Shaping a helical minibinder for a DUF2203 protein

A site that mixes oily and charged side chains sets a binder two tasks: it must cover the nonpolar surface, and it must offer partners to the polar groups that lose water along the way. The DUF2203 domain-containing protein from a Gemmatimonadota bacterium presents such a site, built mostly from helices.

The target sequence is: MRSSSPPTRSRRGRKQTSSGVYSASGVYPGNRHRPGVNRDSVPRKYFTLAEANRTLPLVKRIVADLVSLHPQWRDLVARYEVVAAGARPDWGESTEQLALRARIEDVARQISDYLLELEQIGCVFKGFEEGLVDFYGKLDGKEMFWCWKAGEERIEHWHELEAGYAGRQPIPVTVGGQG

The starting design, a 75-residue minibinder, is: MSSSSSSLISLALIFLLMAKGSGGGPELARLLRKFLARVRDADEEEDEEDYREVMKDARKLLREFMDAFDRYYSR

Computed backbone of the complex, before any changes:
Amino acid sequence: MRSSSPPTRSRRGRKQTSSGVYSASGVYPGNRHRPGVNRDSVPRKYFTLAEANRTLPLVKRIVADLVSLHPQWRDLVARYEVVAAGARPDWGESTEQLALRARIEDVARQISDYLLELEQIGCVFKGFEEGLVDFYGKLDGKEMFWCWKAGEERIEHWHELEAGYAGRQPIPVTVGGQG
Amino acid sequence: MSSSSSSLISLALIFLLMAKGSGGGPELARLLRKFLARVRDADEEEDEEDYREVMKDARKLLREFMDAFDRYYSR
Repeated sequence: MRSSSPPTRSRRGRKQTSSGVYSASGVYPGNRHRPGVNRDSVPRKYFTLAEANRTLPLVKRIVADLVSLHPQWRDLVARYEVVAAGARPDWGESTEQLALRARIEDVARQISDYLLELEQIGCVFKGFEEGLVDFYGKLDGKEMFWCWKAGEERIEHWHELEAGYAGRQPIPVTVGGQG
Repeated sequence: MSSSSSSLISLALIFLLMAKGSGGGPELARLLRKFLARVRDADEEEDEEDYREVMKDARKLLREFMDAFDRYYSR
């Protein structure tokens, strides 16, 4: 378990606007829309707690769709496996195989598009089962995650980069009051 | 040669796009390459029983890809 003593920042209002130099324009000016390409060539977006909470309504919609699509994707592939196991090598795809493949392609494309959208926002999706999303932030000059789980109204937890969801801690009232 | 093989190749290409978007990197790509190699092996099989065995292996690799994809996103 990593240390949980986040800094007490007198908070501030929106004096941190200069720290958002990359929040909008620096993320996607042309070549960073290549998902799966070298991550070191794309600047990471860091959020204040307030920025992350302002982004959350959009993230909530995307995550709701991801959490809904994921079991559909797995179920469709499992059904396809059963149908394909009965197929003969000399025969073309059955009508059922064609229909299942088309549905799998559609669901997989939607999942991929939503994951790309989260990447473009600059947050990190961390689990279909619970709908977890991490936002990069800084506390006392150290990188960390503001942590949100589907169903939570606001971002109220954080954790160190390596601690994961299991190591998340409540955000101190002094920081959370800026939210 | 076989439509079932072509169908699995199409699925693998879609899953490759998902792996690119995920940043899952070497593990997901390696599973997909193994999957595609087994599907190509199936296209060369003339014996029905051997074809079925190779295709069974290919479908197992597809499931392994899906499990690895989920693990990449699990915390």

All structures, and all judgments of whether binding rises, falls or holds, are computed rather than measured. The binder meets the target with its first and third helices. Each mutant is made from the baseline, the best design so far, and its substitutions are carried forward only if it becomes the new baseline.

The first mutant, Ala29Met, alters a residue in the binder's second helix that has no steady contact with the target. Predicted binding after this substitution is about the same. The pose shifts and binder Phe15 meets target Ala108, but Met29 finds no partner, which may be why its bulk matters little. The starting design remains the baseline.

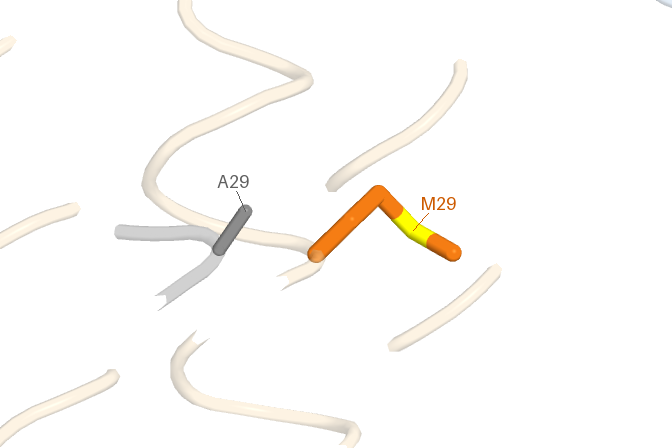
Ala29Met is shown with the old side chain gray and the new one orange; target residues, blue in these close-ups, are too distant to appear here. Here and below, any dashes link polar atoms that lie close in one sampled model; the discussion ignores those that don't recur across predictions.

Ser2Asn and Arg75Ala change both ends of the binder. Ser2 has no lasting contact, while Arg75 lies near the like charge of target Lys126. The pair is expected to raise affinity and becomes the baseline. Asn2 grazes target Trp91, and Ala75 grazes Lys126. In a shifted pose, binder Ser10 gains a hydrogen bond to target Glu105, and binder Leu62 leaves target Val77. Relief of charge repulsion is a plausible reason, though neither substitution is tested alone.

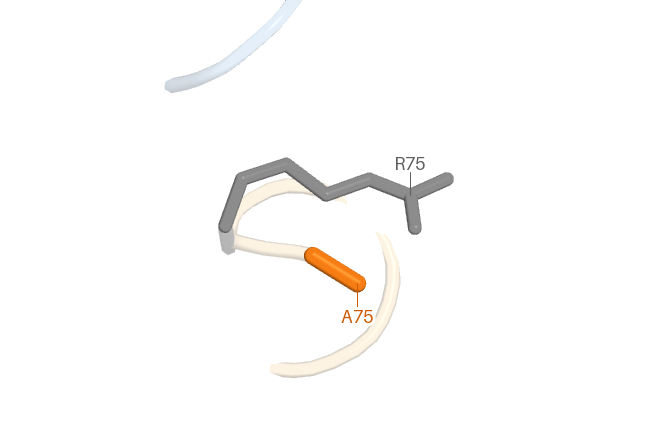
Arg75Ala is shown with the old binder laid onto the new pose and no target residue near enough to draw.

Pro26Asp replaces a second-helix proline that has no regular target partner. Predicted affinity goes down, so the proline stays. Asp26 makes no steady contact either. Binder Leu8 gains contact with target Tyr80, while binder Ser10 loses its bond to target Glu105, but these distant changes do not clearly explain the result.

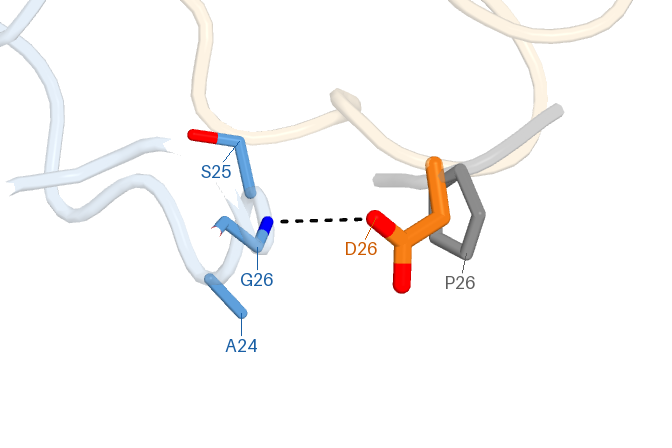
Pro26Asp is shown with target Ala24, Ser25 and Gly26.

Asp70Thr alters a third-helix residue that hydrogen-bonds to target His70 and forms a salt bridge with target Arg74. Relative to the baseline, it weakens the modelled association and is dropped. Threonine still bonds to His70 and rests against it, but has no charge to offer Arg74. The pose shifts, and binder Met66 and Asp67 also lose their polar links to that arginine. The carboxylate probably helps hold this whole cluster together.

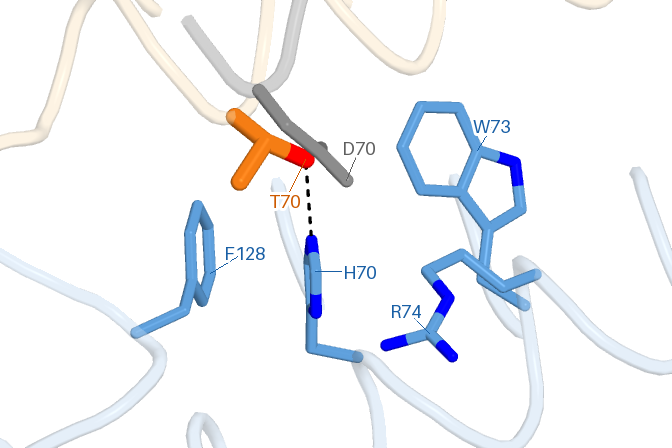
Asp70Thr is shown with target His70, Trp73, Arg74 and Phe128.

Phe69Gln replaces a third-helix ring that lies against target Trp73 and Phe128. Predicted binding afterward is greatly reduced, and Phe69 is retained. The mutant cannot be placed reliably on the target, so its contacts are unknown. A polar amide is costly to bury and is likely a poor substitute for a ring among aromatic neighbours.

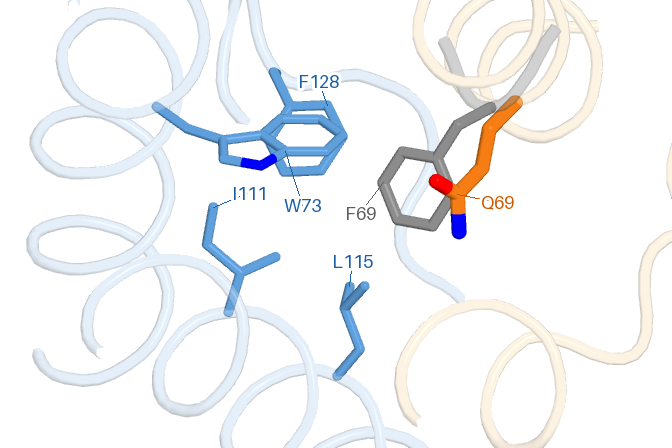
Phe69Gln, laid onto the earlier pose, is shown with target Trp73, Ile111, Leu115 and Phe128.

Tyr73Asn lies one helical turn farther on. The binder's tyrosine nestles against target Leu115, Phe125 and Phe128, and its backbone hydrogen-bonds to that of target Gly127. The substitution is expected to lower affinity sharply and is discarded. No dependable pose emerges. Asparagine is presumably too short and polar to cover this hydrophobic patch.

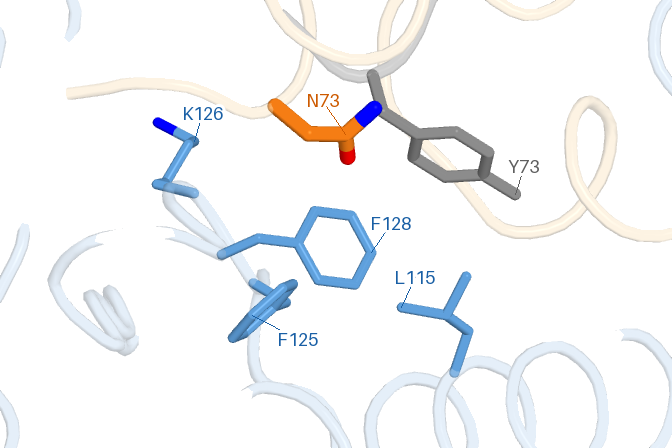
Tyr73Asn is shown with target Leu115, Phe125, Lys126 and Phe128.

Leu8Tyr and Asp67Phe come together. Binder Leu8, in the first helix, only brushes target Tyr80, while Asp67, in the third, forms a salt bridge with target Arg74. Computed affinity falls steeply, and the baseline stands. The binding arrangement is uncertain. Losing the charge pair could be responsible, as could crowding by either new ring.

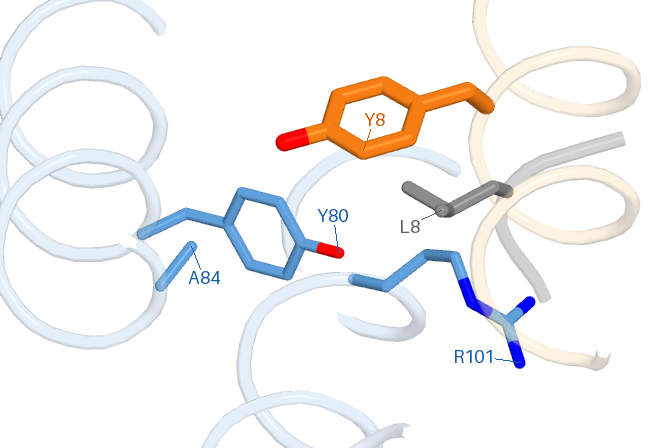
Leu8Tyr is shown with target Tyr80, Ala84 and Arg101.

Tyr51Pro and Ser74Asp change a third-helix tyrosine with no steady contact in this baseline and a tail serine that just reaches target Lys126. Relative to the baseline, they greatly weaken the predicted association, and neither is kept. There is no trustworthy pose to inspect. Proline lacks the backbone hydrogen that a helix uses for bonding, so distortion is a reasonable guess, though the aspartate may also contribute.

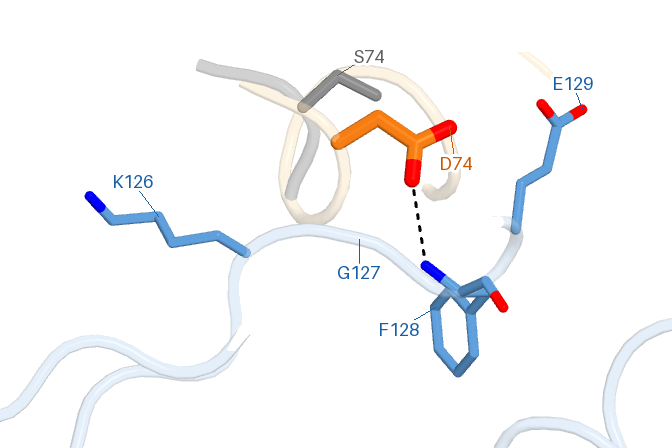
Ser74Asp is shown with target Lys126, Gly127, Phe128 and Glu129.

Tyr51Glu changes that same binder tyrosine on its own. Predicted binding is reduced, and Tyr51 stays. The pose shifts, and Glu51 has no steady partner either, so the contacts do not explain the loss. A position can evidently matter without consistently touching the target.

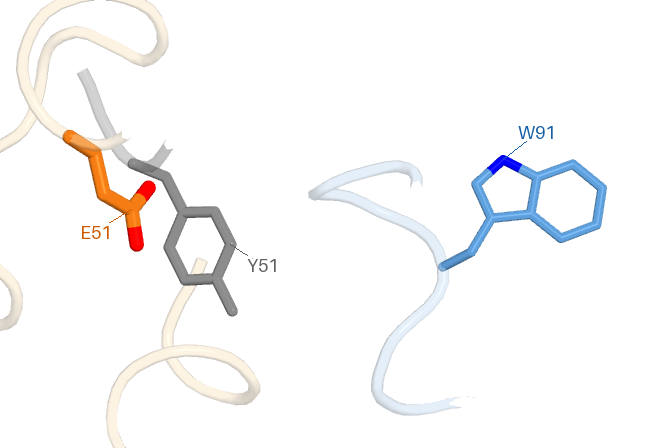
Tyr51Glu is shown with target Trp91.

Phe15Trp and Gly21Tyr both enlarge first-helix residues. Binder Phe15 lightly touches target Trp73, and Gly21 has no stable contact. The pair is expected to lower affinity greatly and is set aside. No convincing complex is found. Either large ring might overfill the space between the proteins, but their effects cannot be separated.

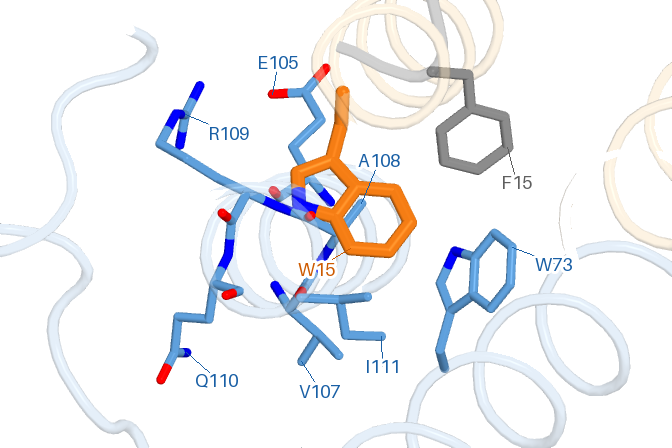
Phe15Trp, laid onto the earlier pose, is shown with target residues including Trp73, Ala108 and Ile111.

Tyr51Phe and Arg59Tyr both fall in the third helix, where Tyr51 lacks a steady partner and Arg59 lies along target Glu81 and Ala85. Predicted affinity is far down, so both are dropped. The mutant has no well-defined placement. A flexible, positive arginine may suit the surface near Glu81 better than a rigid ring does, although the missing hydroxyl at binder position 51 could matter too.

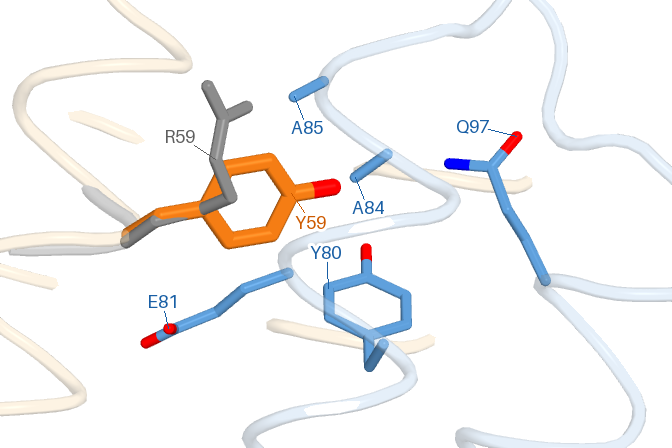
Arg59Tyr, laid onto the earlier pose, is shown with target Tyr80, Glu81, Ala84, Ala85 and Gln97.

Ala19Gln and Asp70Ala alter a first-helix alanine without lasting contacts and the aspartate that engages target His70 and Arg74. The modelled association is much weaker than that of the baseline, which is retained. No reliable pose results. Alanine can form neither of the aspartate's side-chain bonds, so the loss agrees with Asp70Thr, but Gln19 may share the blame.

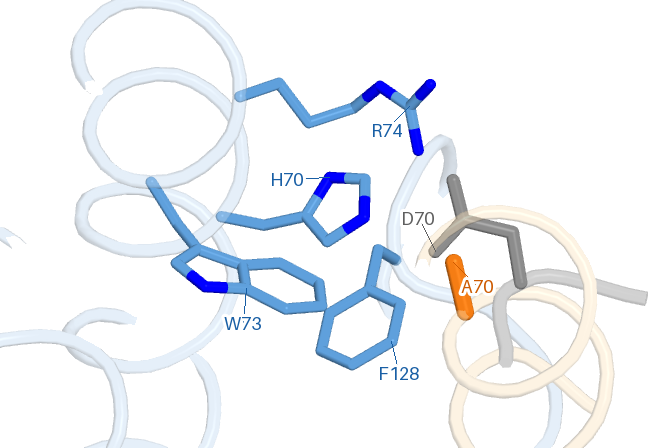
Asp70Ala, laid onto the earlier pose, is shown with target His70, Trp73, Arg74 and Phe128.

Gly21Ala adds a methyl group late in the first helix, where glycine makes no steady contact. Predicted binding is greatly improved, and this mutant becomes the baseline. Ala21 settles against target Leu115. As the pose shifts, binder Leu17 gains a backbone hydrogen bond to target Ser112, and binder Tyr73 gives up its bond to target Gly127. The methyl probably fills a small gap while steadying the helix, since alanine favors helices more than glycine does. The tyrosine tried here earlier may have been too large.

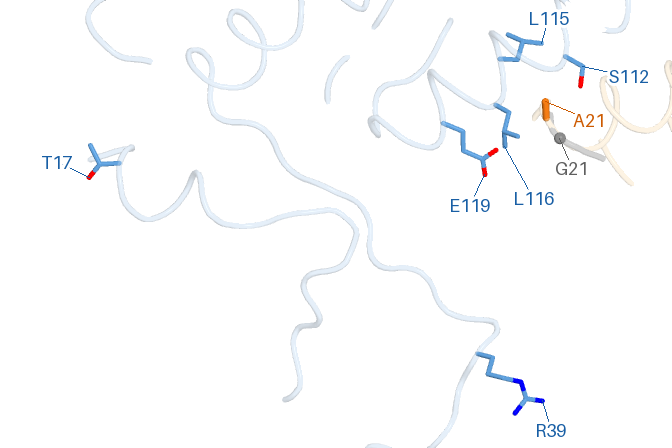
Gly21Ala is shown with target residues including Ser112, Leu115, Leu116 and Glu119.

Gly23Glu and Asp70Thr change a loop glycine with no regular contact and the aspartate that still bonds to target His70 and Arg74. Together they are expected to lower affinity severely, and neither is carried forward. The pose is unresolved. Threonine was already unfavorable alone, so the missing charge is a likely contributor, and replacing glycine may also strain the loop.

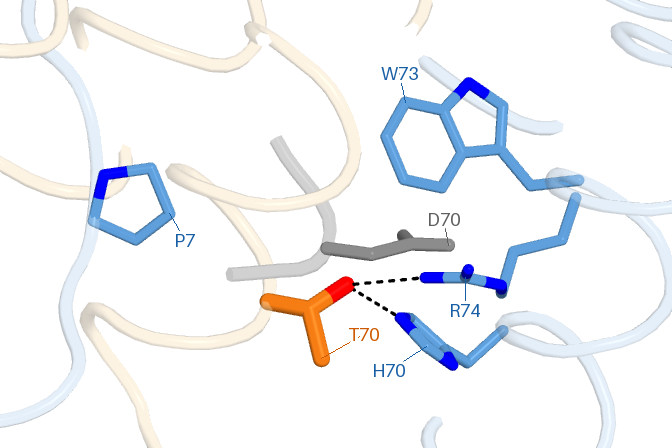
Asp70Thr is shown with target Pro7, His70, Trp73 and Arg74.

Phe15Leu replaces a first-helix ring that, in the present baseline, fits against target Trp73, Ile104 and Ala108. Computed affinity drops a long way, and Phe15 stays. The mutant gives no credible pose. Leucine is also hydrophobic, which suggests that this position needs the reach and flat shape of phenylalanine as well as its oiliness.

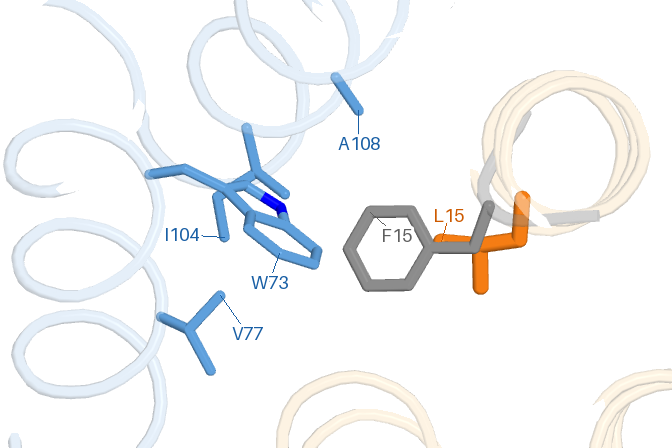
Phe15Leu is shown with target Trp73, Val77, Ile104 and Ala108.

Ser7Ala and Leu17Pro both lie in the first helix. Binder Ser7 touches and hydrogen-bonds to target Arg101, and Leu17 makes the backbone bond to target Ser112. Relative to the baseline, the pair greatly weakens the predicted association and is rejected. Ala7 now rests on target Glu93, and Pro17 scarcely reaches Ser112. Binder Ser10 loses its bond to target Glu105, and binder Ile14 leaves target Ala108 and Arg109. In exchange, binder Leu11 meets target Tyr80, and binder Tyr73 regains target Gly127. A helix bent by proline could account for the losses, with the missing serine hydroxyl perhaps adding to the cost.

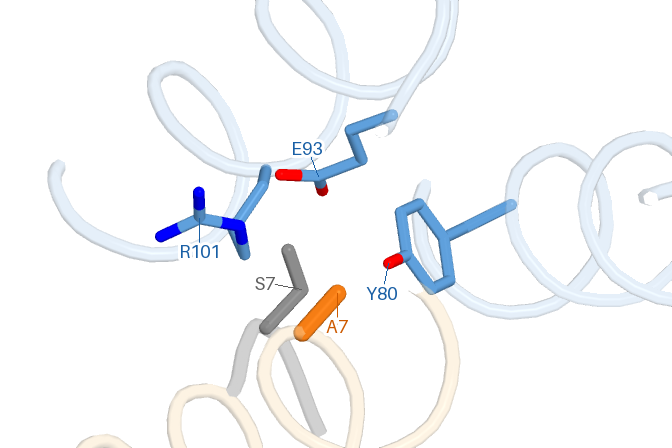
Ser7Ala, with the old binder laid onto the new pose, is shown with target Tyr80, Glu93 and Arg101.

Ser4Gln and Arg40Tyr change a first-helix serine that touches target Glu93 and a second-helix arginine with no steady contact. Predicted binding is improved, and the pair joins the baseline. Gln4 hydrogen-bonds to target Gln97, while Tyr40 finds no partner. Binder Leu11 gains contact with target Arg101, and binder Arg52 bonds to the backbone of target Ala85, although binder Ser10 loses its bond to target Glu105. Glutamine's longer reach is a plausible explanation, but an indirect effect of Tyr40 cannot be excluded.

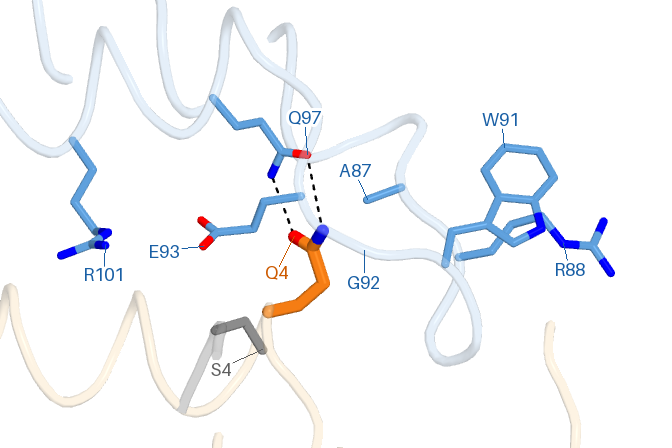
Ser4Gln is shown with target residues including Trp91, Glu93, Gln97 and Arg101.

This mutant is the best design overall. It carries Ser2Asn, Ser4Gln, Gly21Ala, Arg40Tyr and Arg75Ala, has a confidently modelled interface, and is predicted to bind far better than the starting design.

Its sequence is: MNSQSSSLISLALIFLLMAKASGGGPELARLLRKFLARVYDADEEEDEEDYREVMKDARKLLREFMDAFDRYYSA

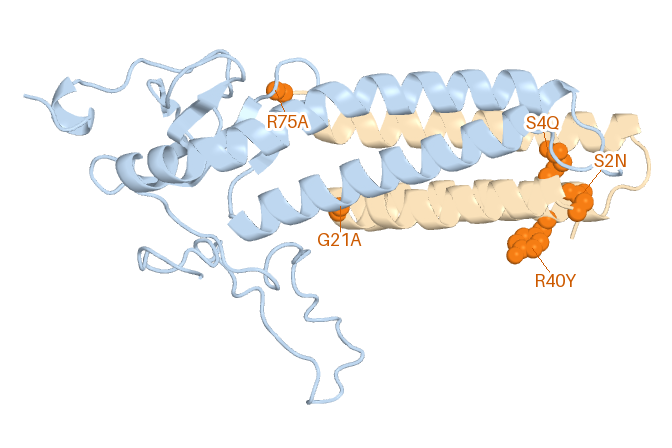
The final complex is shown with the target pale blue, the binder pale orange, and side chains that differ from the start as orange spheres.

The predictions favor a binder that covers the target's hydrophobic surface with closely fitted side chains. Phenylalanine suits binder position 15, against target Trp73, Ile104 and Ala108, and aromatic rings at binder positions 69 and 73 together cover target Trp73, Leu115, Phe125 and Phe128. Binder Leu11, Ile14, Met18 and Met66 extend this surface, though they were not varied. At binder position 21, a small alanine beside target Ser112, Leu115 and Leu116 gives the clearest predicted gain.

Around that core, the predictions favor matched polar groups, above all aspartate at binder position 70 facing target His70 and Arg74. Paired substitutions lend weaker support to binder Asp67 and Arg59, to hydrogen-bonding side chains at positions 4 and 7, and to a neutral position 75 beside target Lys126. The predictions argue against making the aromatic anchors smaller or polar, removing the acids near target Arg74, or swapping binder Pro26 or Tyr51 for an acid. Less certainly, they also disfavor new prolines inside the helices and bulkier rings where the fit is already close.